The target is a DUF2442 domain-containing protein from Spirosoma, and the sequence used here may be a single domain of it. Its site combines strands, helices and loops, with acidic side chains lying among aromatic and aliphatic ones.

Target sequence: MRFLTNIKPISNHRLVCTFDNGVEKIADITQYLGAEAFKPLRDLDEFNKVQNKEYYVEWLDGEVDLSADTLWHIGVVLQNV

The binder is a nanobody of 122 residues, which starts as: AVQLQASGGGFVQPGGSLRLSCAASGFAFDGYFMNWFRQAPGKEREFVSEINPDGGSTYYADSVKGRFTISRDNSKNTVYLQMNSLRAEDTATYYCAKQIFGGSPEDPVYYWGQGTQVTVSS

Every structure here is computed, and every effect comes from comparing predicted interfaces rather than from measurement. Numbering is sequential along each chain and follows no antibody scheme. Each variant carries replacements in the binder and is compared with the parent, the best design up to that point.

The first variant changes Ile100 to Gln and Phe101 to Tyr in CDR3. Ile100 rests against target Tyr56, Asp65, Leu66 and Ser67. Phe101 meets target Tyr32, Phe38 and Leu66, while its backbone hydrogen-bonds to Asp65 and Ser67. The pair is a large predicted loss for binding. No reliable pose emerges, possibly because a polar amide is costly to bury where isoleucine sat.

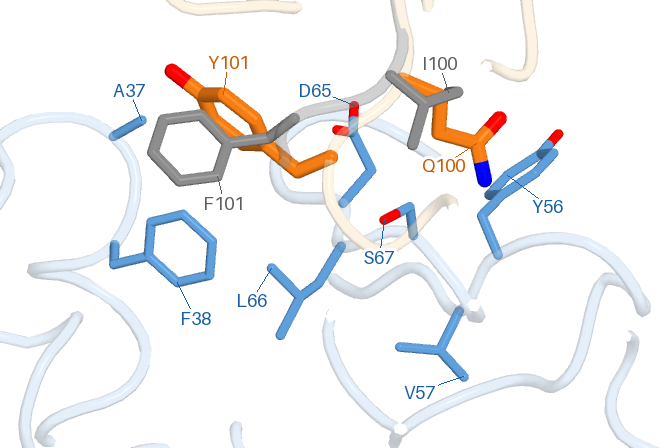
Ile100 to Gln and Phe101 to Tyr are laid onto the parent's pose, old side chains gray and new ones orange, with target residues including Phe38, Tyr56 and Leu66 in blue. Throughout, dashed lines are the polar contacts of just the one model drawn; the text follows the consensus of the predictions, so the two can differ.

In CDR1, Ala28 to Asn alters a contact with target Ala37, and Phe33 to Tyr a position with no steady partner. In the modelled complex this is an affinity-enhancing change, and the variant becomes the parent. Asn28 still touches target Ala37, Tyr33 stays unengaged, and the backbone of binder Ala1 gains a hydrogen bond to target Asp61. The local contacts offer no clear explanation.

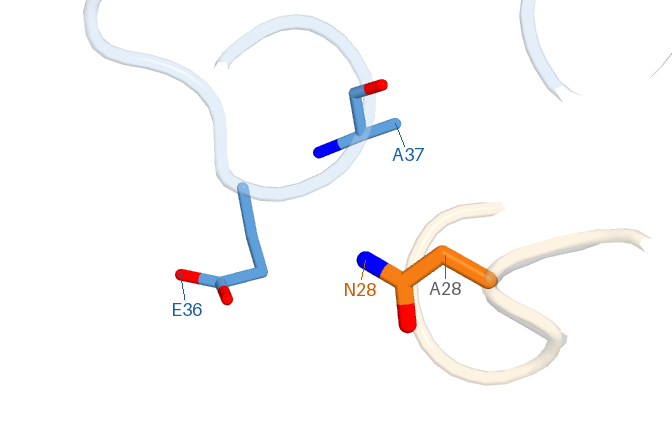
Ala28 to Asn is shown beside target Glu36 and Ala37.

Asn28 to Ile comes with Tyr32 to His. The asparagine touches target Ala37, and the binder's tyrosine lies against target Asp65 and hydrogen-bonds to it. The binder is now predicted to bind far less readily. Its placement is uncertain; the shorter histidine may fail to reach the aspartate, though Ile28 could also contribute.

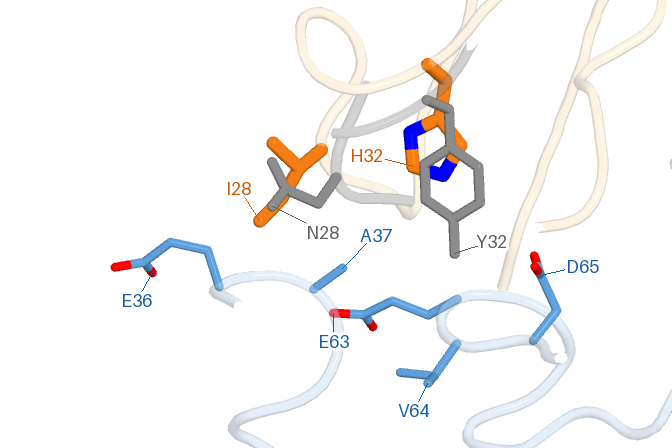
Asn28 to Ile and Tyr32 to His appear with target Ala37, Glu63 and Asp65.

Ile100 to Lys and Phe101 to Tyr replace the side chains facing target Tyr56 and Phe38, respectively. Together they are a large computed loss for binding. The complex has no dependable geometry, and a plausible cause is the lysine's charge in a partly nonpolar niche.

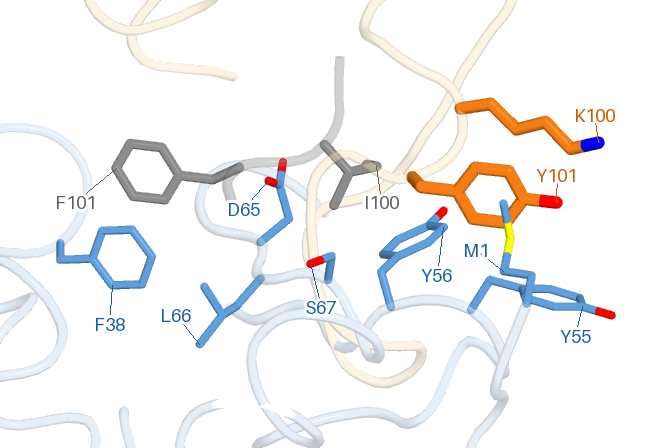
Ile100 to Lys and Phe101 to Tyr are overlaid on the parent's pose near target Phe38, Tyr56 and Leu66.

Phe27 to His changes a ring resting on target Glu63, and Pro108 to Val a residue that grazes target Met1. The variant is predicted to reduce affinity sharply. With no settled pose, the cause is open: histidine may pack less well, or valine may reshape CDR3.

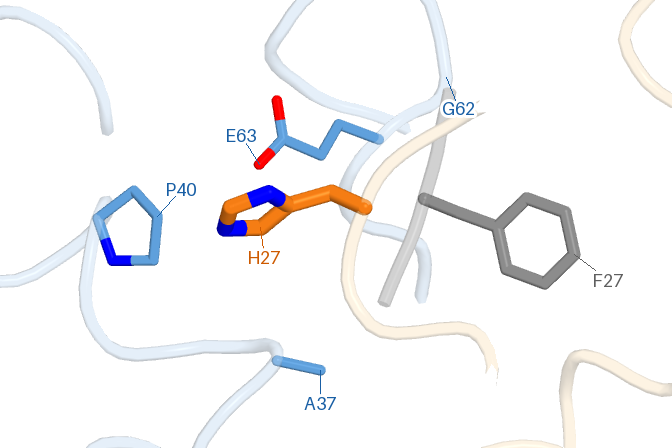
Phe27 to His is set on the parent's pose beside target Pro40, Gly62 and Glu63.

Ile100 to Lys is next paired with Val109 to Ser. The isoleucine lies between target Tyr56 and Leu66, and the valine against target Met1 and Tyr55. This binder is expected to engage the target much less readily. It finds no convincing position, perhaps because both nonpolar contacts give way to groups that prefer water.

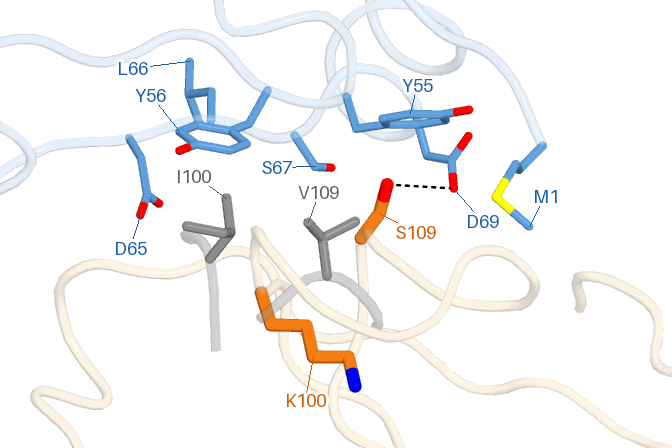
Ile100 to Lys and Val109 to Ser are drawn with target Met1, Tyr55, Tyr56 and Leu66.

Asn28 to Ala, Ile100 to Lys, Phe101 to Tyr and Val109 to Pro alter contacts with target Ala37, Tyr56, Phe38 and Tyr55, respectively. The set is a heavy predicted loss for binding. No trustworthy pose results, and Lys100, shared with other poor variants, is the leading suspect.

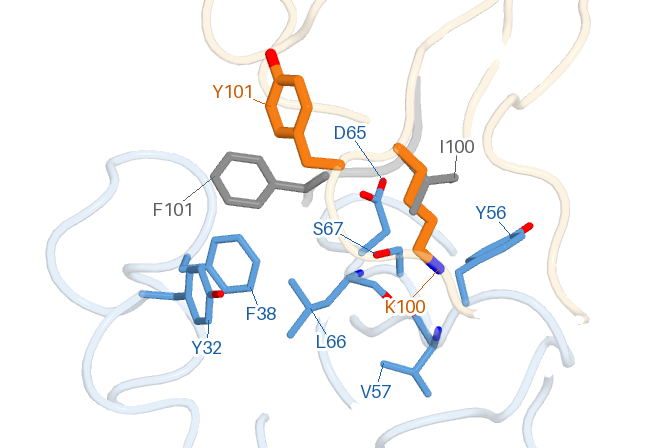
Ile100 to Lys and Phe101 to Tyr are laid onto the parent's pose among target Tyr32, Phe38, Tyr56 and Leu66.

Gly31 to Ala and Tyr110 to His replace two residues without steady target contacts. The modelled change enhances affinity, and both replacements pass into the parent. Ala31 brushes target Ala37, while His110 has no steady partner. Binder Tyr32 and Lys98 gain hydrogen bonds to the backbones of target Asp65 and Gly62, respectively, and Phe101 regains target Leu66. Binder Gly103 and Val109 lose their contacts. The benefit may come from resettled loops, and cannot be assigned to either replacement alone.

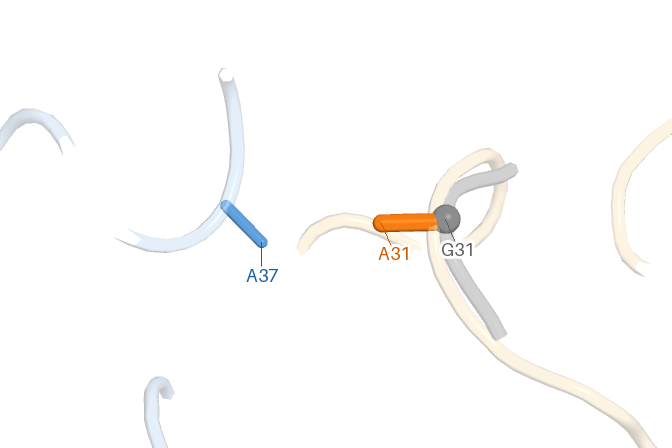
Gly31 to Ala is shown next to target Ala37.

Another variant combines Asn28 to Arg, Lys98 to Tyr, Pro108 to Met and His110 to Ile. Asn28 touches target Ala37, Lys98 forms a salt bridge with target Asp65, Pro108 now leans on target Met1 and Tyr55, and His110 is unengaged. The binder is predicted to bind far less readily. Its pose is unresolved, but tyrosine cannot supply the lysine's charge, which probably accounts for part of the cost.

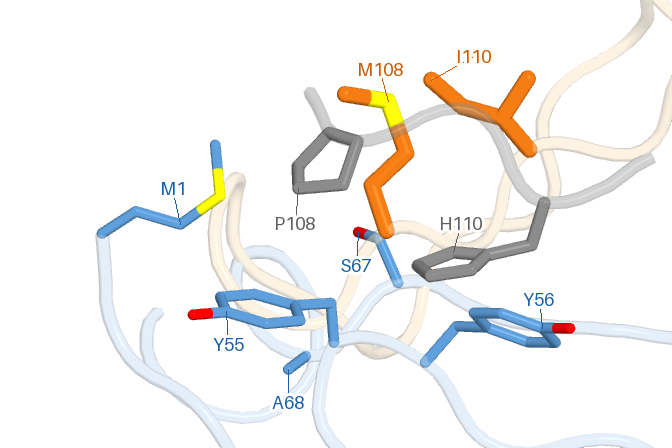
Pro108 to Met and His110 to Ile are overlaid on the parent's pose by target Met1, Tyr55 and Tyr56.

Asn28 to Ala, Asp30 to Ser, Phe101 to Tyr and Pro108 to Gly come together. Asn28 meets target Ala37, Asp30 has no steady partner, Phe101 sits against target Tyr32, Phe38 and Leu66, and Pro108 against Met1 and Tyr55. The combination is a predicted gain for binding and becomes the parent.

Tyr101 keeps the phenylalanine's contacts and adds target Ala37, while Ala28 touches target Glu36 as well as Ala37. Ser30 and Gly108 make no steady contact. Binder Tyr32 trades target Asp65 for Ala37 and a hydrogen bond to the Glu63 backbone. Closer packing around the helix bearing Ala37 may explain the gain. Tyrosine is evidently tolerated at 101 here, which points to position 100 in the earlier losses involving both.

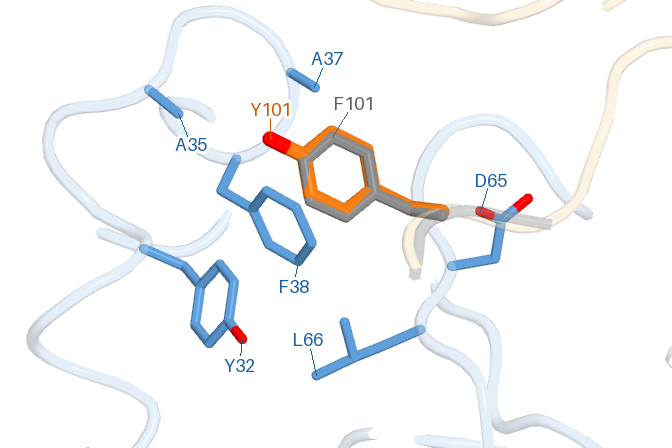
Phe101 to Tyr appears among target Tyr32, Ala37, Phe38 and Leu66.

Gly26 to Tyr enlarges a residue that skims target Glu63, and Ala28 to Gly removes the methyl group lying on target Glu36 and Ala37. The computed effect is to reduce affinity. Tyr26 still only skims the glutamate, Gly28 keeps a faint contact with Ala37, and binder Tyr101 loses its own. Looser packing at the helix seems to outweigh contacts gained elsewhere.

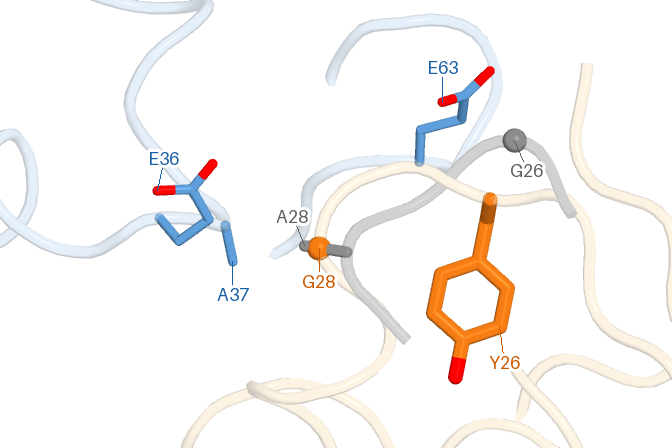
Gly26 to Tyr and Ala28 to Gly are drawn with target Glu36, Ala37 and Glu63.

Ala31 to Leu and Ile100 to Thr replace a contact with target Ala37 and one spanning target Tyr56, Asp65, Leu66 and Ser67. The binder is expected to bind much less readily. Leu31 reaches both Glu36 and Ala37, but Thr100 retains only Asp65, and binder Tyr101 loses Leu66. Threonine is probably too small and polar to stand in for isoleucine, although the leucine may also disturb the fit.

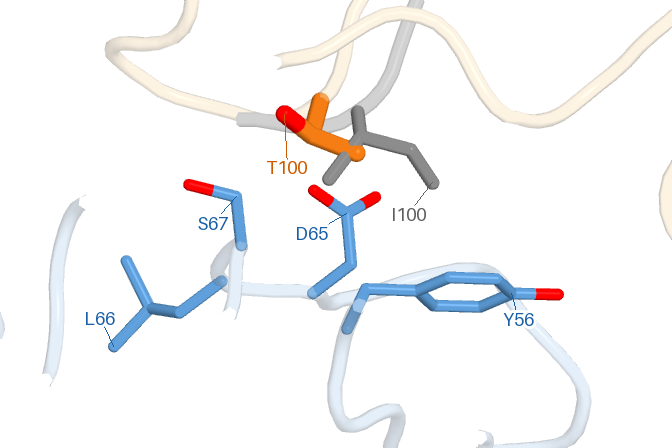
Ile100 to Thr is shown against target Tyr56, Asp65, Leu66 and Ser67.

Ile100 to Lys, at that same niche, is accompanied by Val109 to Ile, at a position now without steady contact. This is a large predicted loss for binding. No pose is well defined. Since the second replacement is conservative, the lysine is the likelier cause, despite the nearby target Asp65.

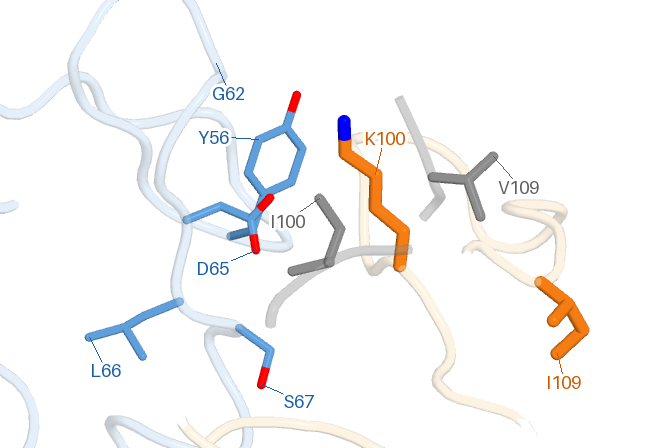
Ile100 to Lys and Val109 to Ile appear with target Tyr56, Asp65 and Leu66.

Tyr101 to Glu and Gly102 to Glu replace the ring beside target Phe38 and a glycine whose backbone hydrogen-bonds to target Ser67 and Thr70. The change is modelled as strongly affinity-reducing. The binder cannot be placed reliably, plausibly because it loses aromatic packing and brings two negative charges to an acidic surface.

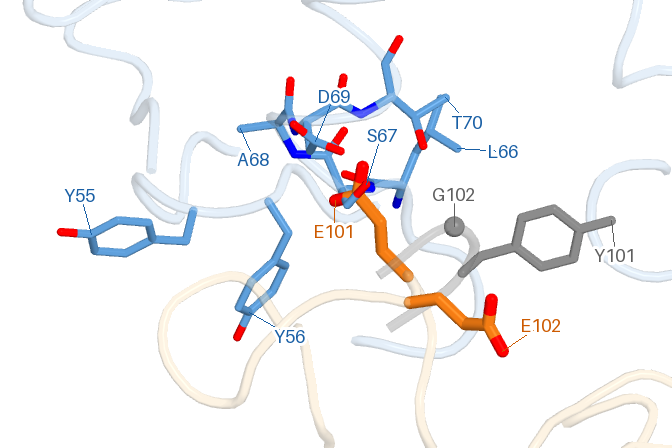
Tyr101 to Glu and Gly102 to Glu are set on the parent's pose near target Leu66, Ser67, Asp69 and Thr70.

Lys98 to Ile, Ile100 to Asp, Tyr101 to Gln and Asp107 to Ile all fall in CDR3. The first three residues supply the salt bridge to target Asp65 and the packing around Leu66, while Asp107 grazes target Met1, Tyr55 and Tyr56. The binder is predicted to bind far less readily. No credible pose remains, presumably because charge pairing and nonpolar packing are removed together.

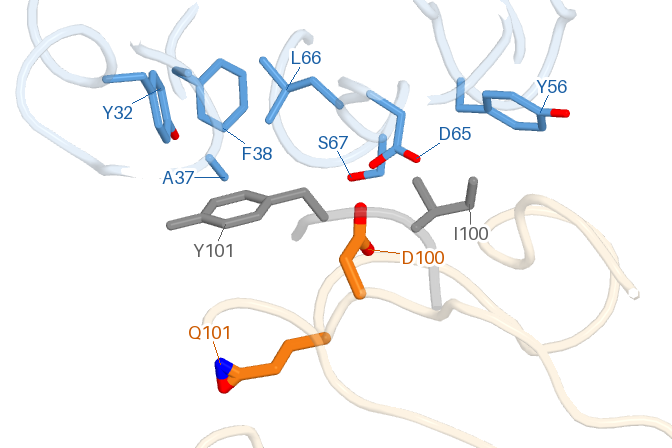
Ile100 to Asp and Tyr101 to Gln are laid onto the parent's pose by target Phe38, Tyr56, Asp65 and Leu66.

Tyr32 to Arg, Tyr101 to Phe, Gly108 to Pro and His110 to Phe form the next variant. Both tyrosines touch target Ala37, Gly108 is unengaged, and in this parent His110 rests on target Tyr56 and hydrogen-bonds to Asp65. The result is a large computed loss for binding. The pose shifts: Arg32 forms a salt bridge with Asp65, but Phe101 lacks the contacts with target Tyr32 and Leu66, and neither Pro108 nor Phe110 has a steady partner. The extra charge pair apparently cannot repay these losses.

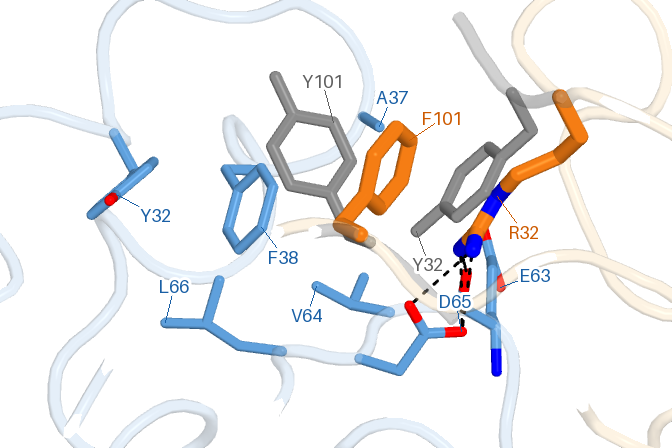
Tyr32 to Arg and Tyr101 to Phe are drawn with target Ala37, Phe38, Glu63 and Asp65.

Tyr32 to Val and Lys98 to Glu replace residues that hydrogen-bond to the backbones of target Glu63 and Gly62, respectively. Predicted affinity falls steeply. The pose is indeterminate, but neither new side chain can donate those bonds, and Glu98 would probably repel target Asp65, the lysine's partner.

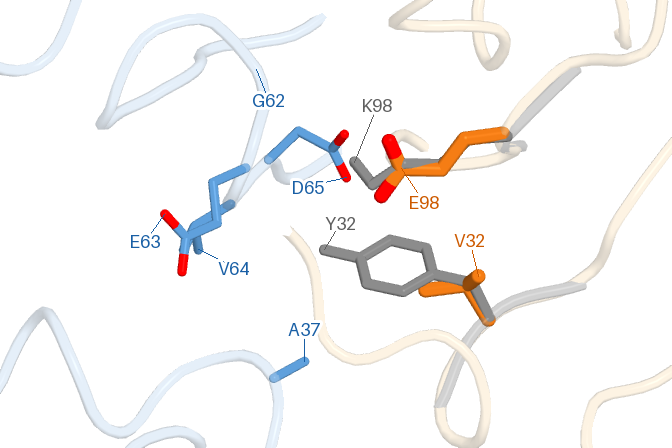
Tyr32 to Val and Lys98 to Glu are overlaid on the parent's pose beside target Gly62, Glu63 and Asp65.

Gly26 to His and Phe27 to His, both beside target Glu63, come with Ser30 to Asp at an unengaged position and Glu106 to Arg at one that brushes target Met1. The binder is expected to bind much less readily. Both histidines lie against Glu63, and Asp30 and Arg106 have no steady partner. The pose shifts, and binder Tyr32 and Tyr101 both leave target Ala37, which may account for the decline.

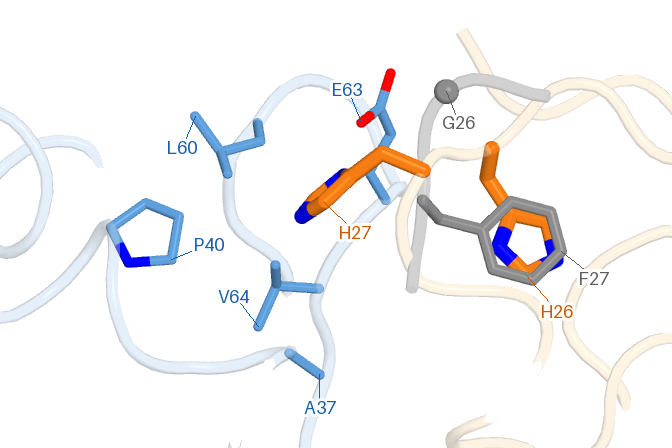
Gly26 to His and Phe27 to His appear with target Ala37, Pro40 and Glu63.

The best design overall differs from the start by Asp30 to Ser, Gly31 to Ala, Phe33 to Tyr, Phe101 to Tyr, Pro108 to Gly and Tyr110 to His, with alanine restored at 28. Its predicted interface ranks far above the starting one and is modelled with moderate confidence.

Final sequence: AVQLQASGGGFVQPGGSLRLSCAASGFAFSAYYMNWFRQAPGKEREFVSEINPDGGSTYYADSVKGRFTISRDNSKNTVYLQMNSLRAEDTATYYCAKQIYGGSPEDGVHYWGQGTQVTVSS

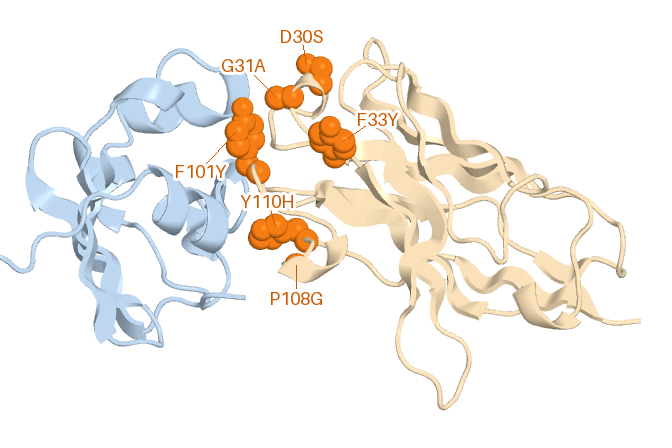
The whole final complex is shown with the target pale blue, the binder pale orange and the side chains that differ from the start as orange spheres.

The predictions favor a binder whose CDR3 lies along the target strand from Asp65 to Ser67. They favor a positive Lys98 to pair with target Asp65, a branched nonpolar Ile100 against target Tyr56 and Leu66, and an aromatic ring at 101 against target Tyr32 and Phe38. Backbone hydrogen bonds from binder Tyr101 and Gly102 secure this arrangement, and His110 adds a bond to Asp65. In CDR1, they favor small alanines at 28 and 31 beside target Ala37, with Phe27 on target Glu63 and binder Tyr32 linking the two target residues.

Because replacements always come in groups, these preferences are inferences. The predictions weigh most consistently against polar or charged side chains at binder position 100, and also against removing the charge at 98, the ring at 101, the phenylalanine at 27 or the tyrosine at 32. An added salt bridge or peripheral contact is not expected to help if it costs the packing on target Ala37 and Leu66.